# Reading the interface of a minibinder against coiled-coil domain-containing protein 58

The target is coiled-coil domain-containing protein 58 from the fungal family Physalacriaceae, possibly a single domain of it: MRLNRANAVMRDRAREQSGRSGQGTVQDQACSYLWQELMANWSRRTQLVQYCVDVVDKSLQDKKDIVQNDASSPAEQRKAQAEMYTDQVKRTQIHRELTVEVIVRKRSVDAFRSRCKYFEPPATDEEGRKMWFGSQP

The starting design is a 71-residue minibinder with two helices: EERREEIEFFYALLKYIFSLIGELRFLLNLAREAKSPDDDKYDRLAKRYEKSRKTFRKLLRKAKEALKRAA

Modelled complex:
């Protein structure tokens, strides 16, 4: 399997370069581009999870302040307490997503490595290299 | 054919990355339910997601057409 795939890639590269050379250049460019998109996807995922954490934590704190405020009416306090239950459910879901993110990150780097066997993240991509070398079995 | 195998290789990797982008939809939904009204940060994050999704959908379509021609 691996030998046949490598042979196919080598022959295809030769055709792309006027049937001669430059095989690594096209493959490296494609892998480099797709790696950049994978890293950008990670950045977006991290930003979304952190945003969810920030918003739910603020919502919970605002409602705790109402529950603990003697100036708030009993009706306001009861409403805030009920709404805190909904926020707690959301918070639990967000924490579950943090666990999933660790697993998905490892799998995405592994999948990329298995397909771009000759690729290494550039030395200037400190975070990318950390993920690349830290995800090894 | 060797060219077909290379195109399949890139198509499989594109499909995988596109699936990771698709999973952001769940996170966007969770963030939308949690956000305060008039939250510009959510709008910026959602816009970036949609731009990325559209870009990758175009790449995926082009790779699939190239695979058909190679068959």

The site is mostly helical. The binder's first helix runs past target Leu34, Phe112 and Arg115, then Arg45 and Leu48, and on to Ile94 and Glu97. Its loop and second helix meet target Tyr51, Gln47, Arg44 and Glu37.

All structures and binding verdicts here come from computation, with no experiment behind them. Each step edits the baseline, the best design so far, and is compared with it.

## Step 1: positions 2, 12 and 24

With Glu2 to Gly, Ala12 to Tyr and Leu24 to Gln, predicted binding is about the same. Neither Gly2 nor Tyr12 holds a steady contact. Leu24 lies against target Arg45 and Leu48, while glutamine keeps only Leu48, so this position seems to tolerate a polar side chain of similar size. The baseline stays.

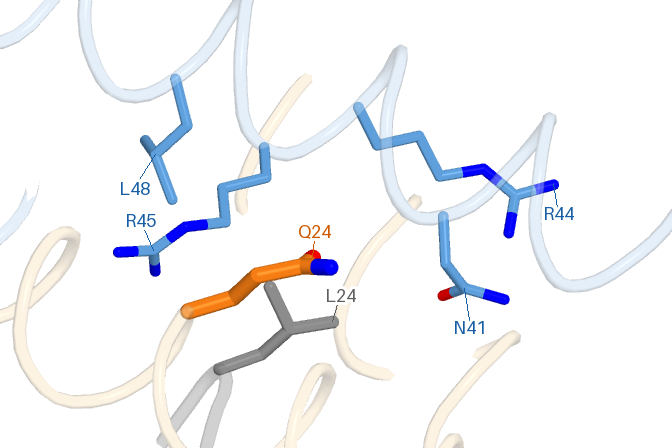
Leu24 to Gln beside target Arg45 and Leu48, with the old side chain gray, the new one orange and target residues blue. These views use one predicted model apiece and draw its polar contacts as dashes; a bond that most other predictions lack is treated as absent in the text.

## Step 2: positions 41 and 62

Lys41 to Pro plus Lys62 to Leu is predicted to weaken binding, and both are dropped. Leu62 finds target Arg5 and Ala6, but the pose shifts, and binder positions 41 and 39 lose their packing on target Tyr51. Proline lacks lysine's long chain and restricts the backbone, making it the likelier culprit, though it is not tested alone.

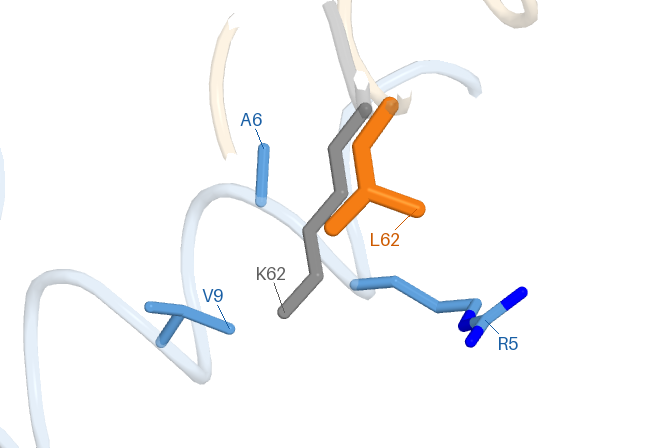
Lys62 to Leu near target Arg5, Ala6 and Val9, with the old binder laid onto the new pose.

## Step 3: positions 5, 16 and 23

Glu5 to Ile, Tyr16 to Phe and Glu23 to Gln leave predicted binding essentially unchanged. Position 5 stays out of contact. Without the hydroxyl, Phe16 cannot hydrogen-bond to the backbone of target Ser108, and it also leaves Ala111. Gln23 replaces a salt bridge to target Arg45 with a hydrogen bond. Neither original polar link looks essential here, and the baseline stands.

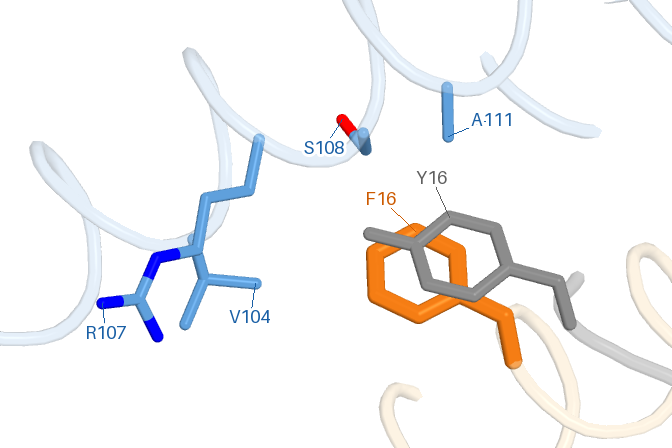
Tyr16 to Phe among target Val104, Arg107, Ser108 and Ala111.

## Step 4: positions 23 and 62

Glu23 to Arg with Lys62 to Leu makes no real difference to predicted binding. Reversing the charge at 23 exchanges the salt bridge to target Arg45 for one to Glu97, while placing a positive charge near Arg45. That may be an even trade. Leu62 has no steady partner, and neither edit is kept.

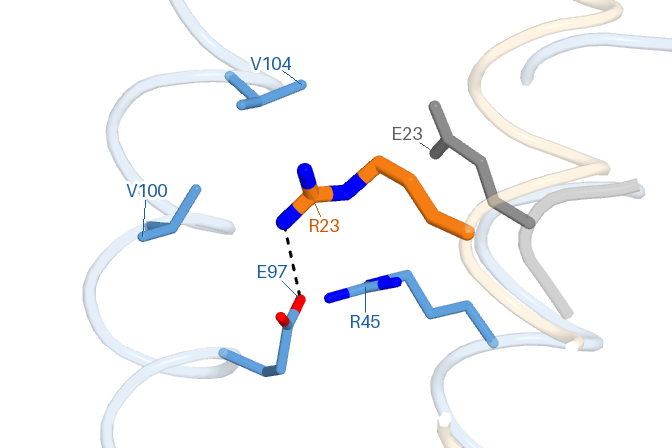
Glu23 to Arg with target Arg45, Glu97, Val100 and Val104.

## Step 5: position 9

Predicted binding holds level for Phe9 to Tyr. The ring still rests on target Arg115, although it loses Cys116. The added hydroxyl appears tolerated but finds no hydrogen bond, and the baseline keeps phenylalanine.

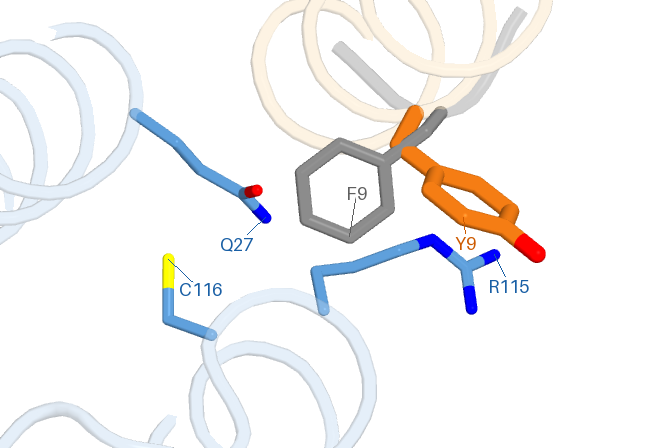
Phe9 to Tyr near target Gln27, Arg115 and Cys116.

## Step 6: position 13

Leu13 to Asp is predicted to weaken binding severely. Leucine nestles against target Leu34, Phe112 and Arg115, whereas the aspartate variant cannot be placed on the target with confidence. Burying a carboxylate among greasy side chains probably costs far more than nearby Arg115 can repay. Leu13 stays.

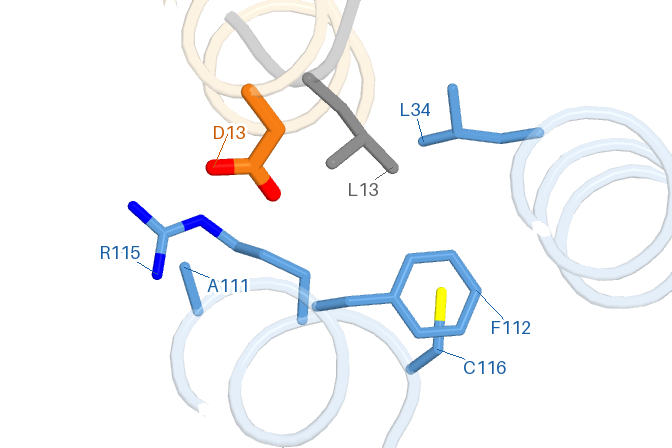
Leu13 to Asp among target Leu34, Ala111, Phe112, Arg115 and Cys116.

## Step 7: positions 2 and 23

For Glu2 to Gln and Glu23 to Arg, predicted binding is much as before. Gln2 makes no stable contact. Arg23 again bridges to target Glu97 while sitting near Arg45, and now also brushes Val100. This supports the even trade suggested by step 4, and the baseline is unchanged.

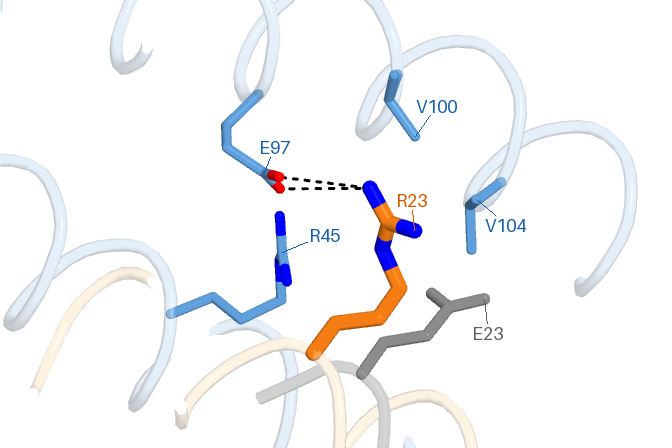
Glu23 to Arg alongside target Arg45, Glu97, Val100 and Val104.

## Step 8: positions 2 and 71

Glu2 to Thr and Ala71 to Ser have no appreciable effect on predicted binding. Thr2 only grazes target Gln23, and position 71 has no lasting contact with either side chain. These ends of the binder seem to contribute little, and neither edit is retained.

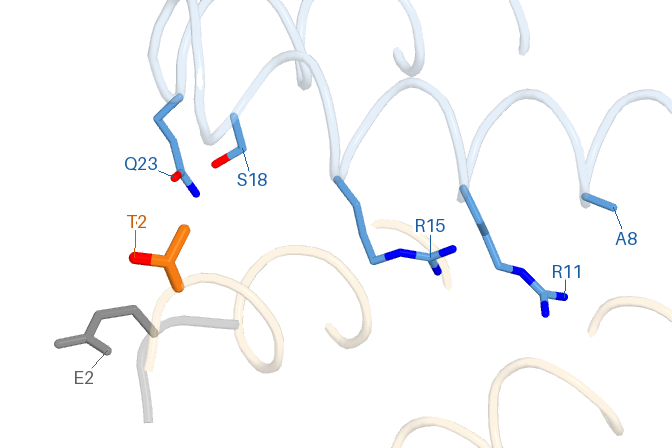
Glu2 to Thr with target Arg11, Arg15, Ser18 and Gln23.

## Step 9: positions 33, 45 and 55

Predicted binding is stronger with Glu33 to Asp, Leu45 to Phe and Thr55 to Glu, and all three enter the baseline. Phe45 keeps leucine's contacts with target Leu48 and Tyr51 and adds Gln47. Binder Leu27 also gains target Cys52, and binder Tyr42 a backbone hydrogen bond to Tyr51.

Asp33 only skims target Lys90, and Glu55 has no steady partner in this model. The broader ring is therefore a plausible source of the gain, but no variant isolates it.

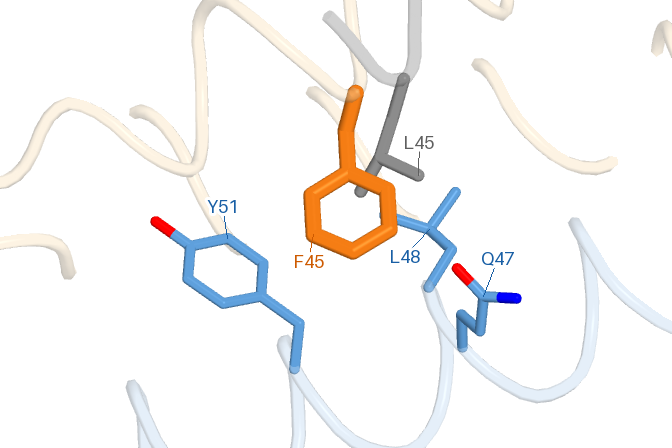
Leu45 to Phe beside target Gln47, Leu48 and Tyr51.

## Step 10: positions 39 and 56

Asp39 to Trp together with Phe56 to Glu makes predicted binding far weaker. No reliable pose emerges, and both are discarded. In the baseline, Asp39 hydrogen-bonds to target Tyr51 and Phe56 lies against target Glu37. Tryptophan removes the carboxylate and adds bulk to the loop, while glutamate would put acid beside acid. Either could be responsible.

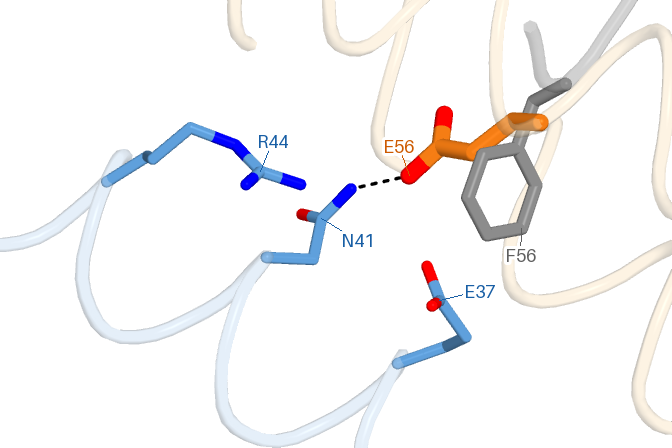
Phe56 to Glu near target Glu37, Asn41 and Arg44.

## Step 11: positions 30 and 42

Leu30 to Trp and Tyr42 to Val are predicted to weaken binding, so the baseline stays. Trp30 adds target Cys52, Val55 and Val56 to leucine's partners, Lys90 and Ile94. However, the pose shifts, Val42 lacks the backbone hydrogen bond to target Tyr51, and binder Asp39 loses Tyr51 altogether. The wider packing apparently cannot offset the loosened hold on that ring.

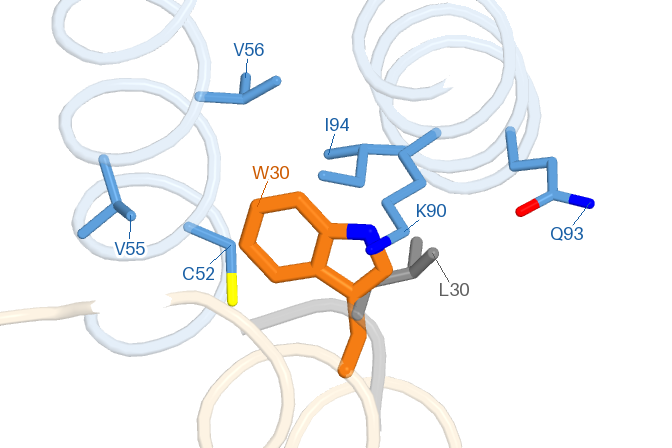
Leu30 to Trp among target Cys52, Val55, Val56, Lys90 and Ile94.

## Step 12: positions 23 and 62

On the current baseline, Glu23 to Arg with Lys62 to Leu is predicted to strengthen binding, and both are carried forward. Arg23 swaps target Arg45 for Glu97 as before. Leu62 now packs against target Arg2 and Ala6, where lysine only grazed Leu3.

This pair was neutral in step 4, when Leu62 had no partner. The edits from step 9 may have brought the target's N-terminal helix within better reach, so an edit's value can depend on its background.

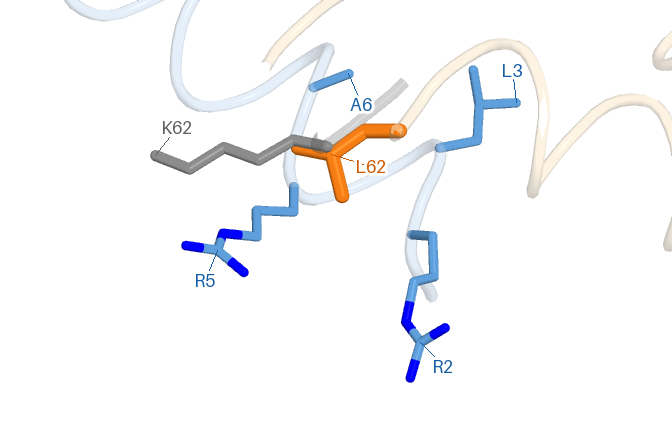
Lys62 to Leu beside target Arg2, Leu3, Arg5 and Ala6.

## Step 13: positions 56 and 66

Phe56 to Asn plus Ala66 to Trp gives weaker predicted binding and is set aside. Trp66 extends alanine's contact with target Leu3 to Ala6. The short Asn56, though, gives up target Glu37 and hardly reaches Asn41, while binder Phe26 loses target Glu97. As in step 10, losing the ring at 56 is a possible cause.

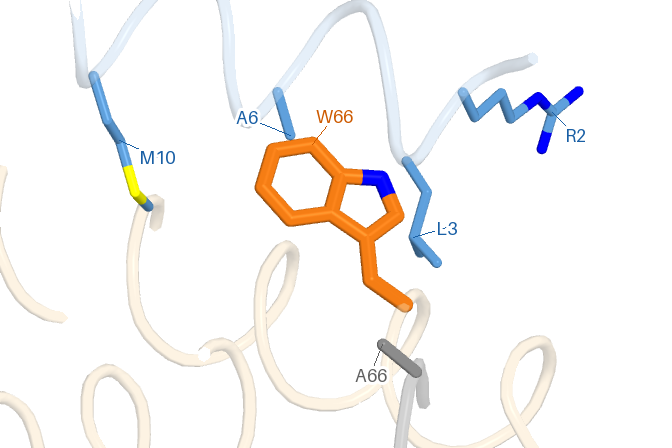
Ala66 to Trp near target Arg2, Leu3, Ala6 and Met10.

## Step 14: positions 16, 20 and 35

With Tyr16 to Phe, Leu20 to Phe and Lys35 to Val, predicted binding is much weaker, and none is kept. Phe16 loses tyrosine's hydrogen bond and packing with target Ser108. Phe20 packs on target Val104 and makes a backbone hydrogen bond to Arg45, and Val35 meets target Val55.

Phe16 was tolerated in step 3, so perhaps a larger residue at 20 crowds it out. The contacts alone do not explain so large a loss.

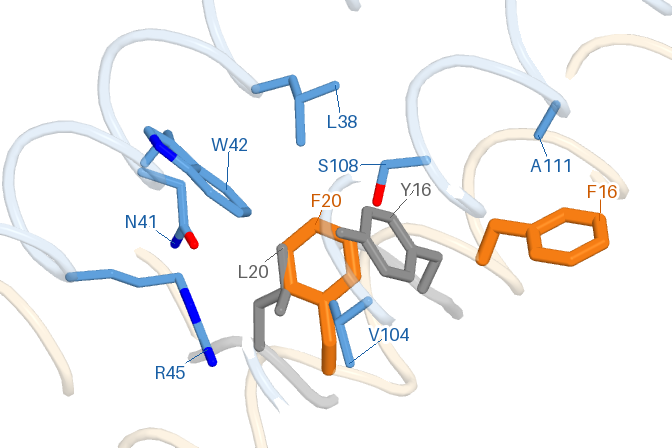
Leu20 to Phe and Tyr16 to Phe with target Leu38, Trp42, Arg45, Val104 and Ser108.

## Step 15: positions 34 and 56

Ala34 to Leu and Phe56 to Tyr yield stronger predicted binding and join the baseline. Alanine scarcely reaches the target, whereas leucine packs against its Val56 and Asp87. Binder Tyr56 keeps a ring and hydrogen-bonds to target Glu37 and Asn41, a sensible match for that polar patch. Both look useful, but their shares cannot be separated.

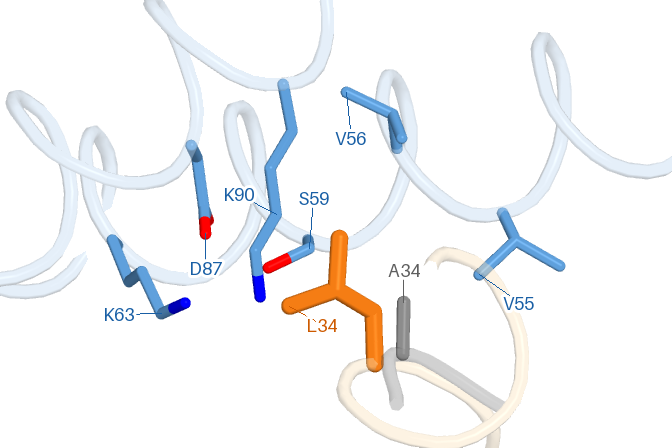
Ala34 to Leu among target Val55, Val56, Ser59, Asp87 and Lys90.

## Step 16: position 31

Ala31 to Val is predicted to strengthen binding and is carried forward. Alanine touches target Tyr51, while valine settles against Cys52 and Val55. Binder Leu27 gives up Cys52, but neighbouring Leu30 gains target Gln93 and a backbone hydrogen bond to Lys90. This lone edit earns the credit, probably because its two extra methyl groups fill a small hydrophobic space.

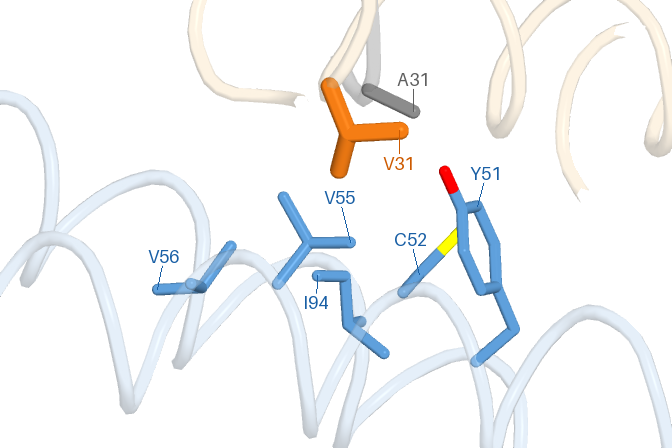
Ala31 to Val beside target Tyr51, Cys52, Val55 and Val56.

## Step 17: positions 42, 45 and 55

Tyr42 to Ile, Phe45 to Glu and Glu55 to Ala make predicted binding far weaker, so the baseline stands. Ile42 and Glu45 are left with only glancing contacts where two rings had packed on target Tyr51. Ala55 loses the salt bridge to target Arg13 that Glu55 makes in this baseline. Binder Ser36 and Asp38 pick up hydrogen bonds to Tyr51 as Asp39 loses its own, but these seem a poor substitute for the packing.

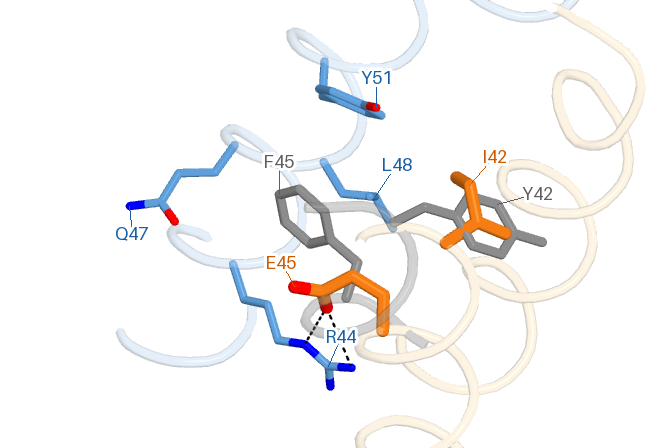
Phe45 to Glu and Tyr42 to Ile near target Arg44, Gln47, Leu48 and Tyr51.

## The best design and what this target wants

The best design is the baseline from step 16: EERREEIEFFYALLKYIFSLIGRLRFLLNLVRDLKSPDDDKYDRFAKRYEKSRKEYRKLLRLAKEALKRAA

It carries the edits from steps 9, 12, 15 and 16. Its predicted binding is far stronger than that of the start, and its interface is modelled with confidence.

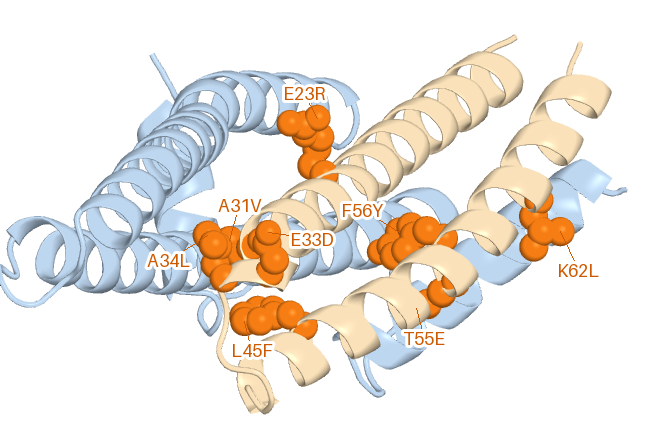
The whole final complex, with the target pale blue, the binder pale orange and side chains that differ from the start as orange spheres.

The predictions favor a hydrophobic face on the binder's first helix. Leu13, flanked by Phe9, Phe10 and Leu14, covers the patch around target Leu34 and Phe112, while Leu24, Leu27 and Leu28 gather on target Leu48. Modest increases in size suit the helix's far end, with binder Val31 against target Cys52 and Val55, and binder Leu34 against target Val56.

They also favor enclosing target Tyr51 with binder Asp39, Lys41, Tyr42 and Phe45. Every variant that loosens this cluster is predicted to bind more weakly, though each carries several edits.

Polar groups fit where they have partners: binder Tyr56 with target Glu37 and Asn41, Glu55 with target Arg13, and Arg23 with target Glu97, although position 23 accepts either charge. In the final model, binder Tyr16 hydrogen-bonds to target Trp42 and Glu101. Leu62 has no steady contact there, so its role is less certain.

The clearest thing to avoid is an acidic residue at binder position 13. The combined edits also argue against proline at 41, losing the rings at 42, 45 or 56, and tryptophan at 30 or 39 or phenylalanine at 20, where more bulk comes with weaker predicted binding.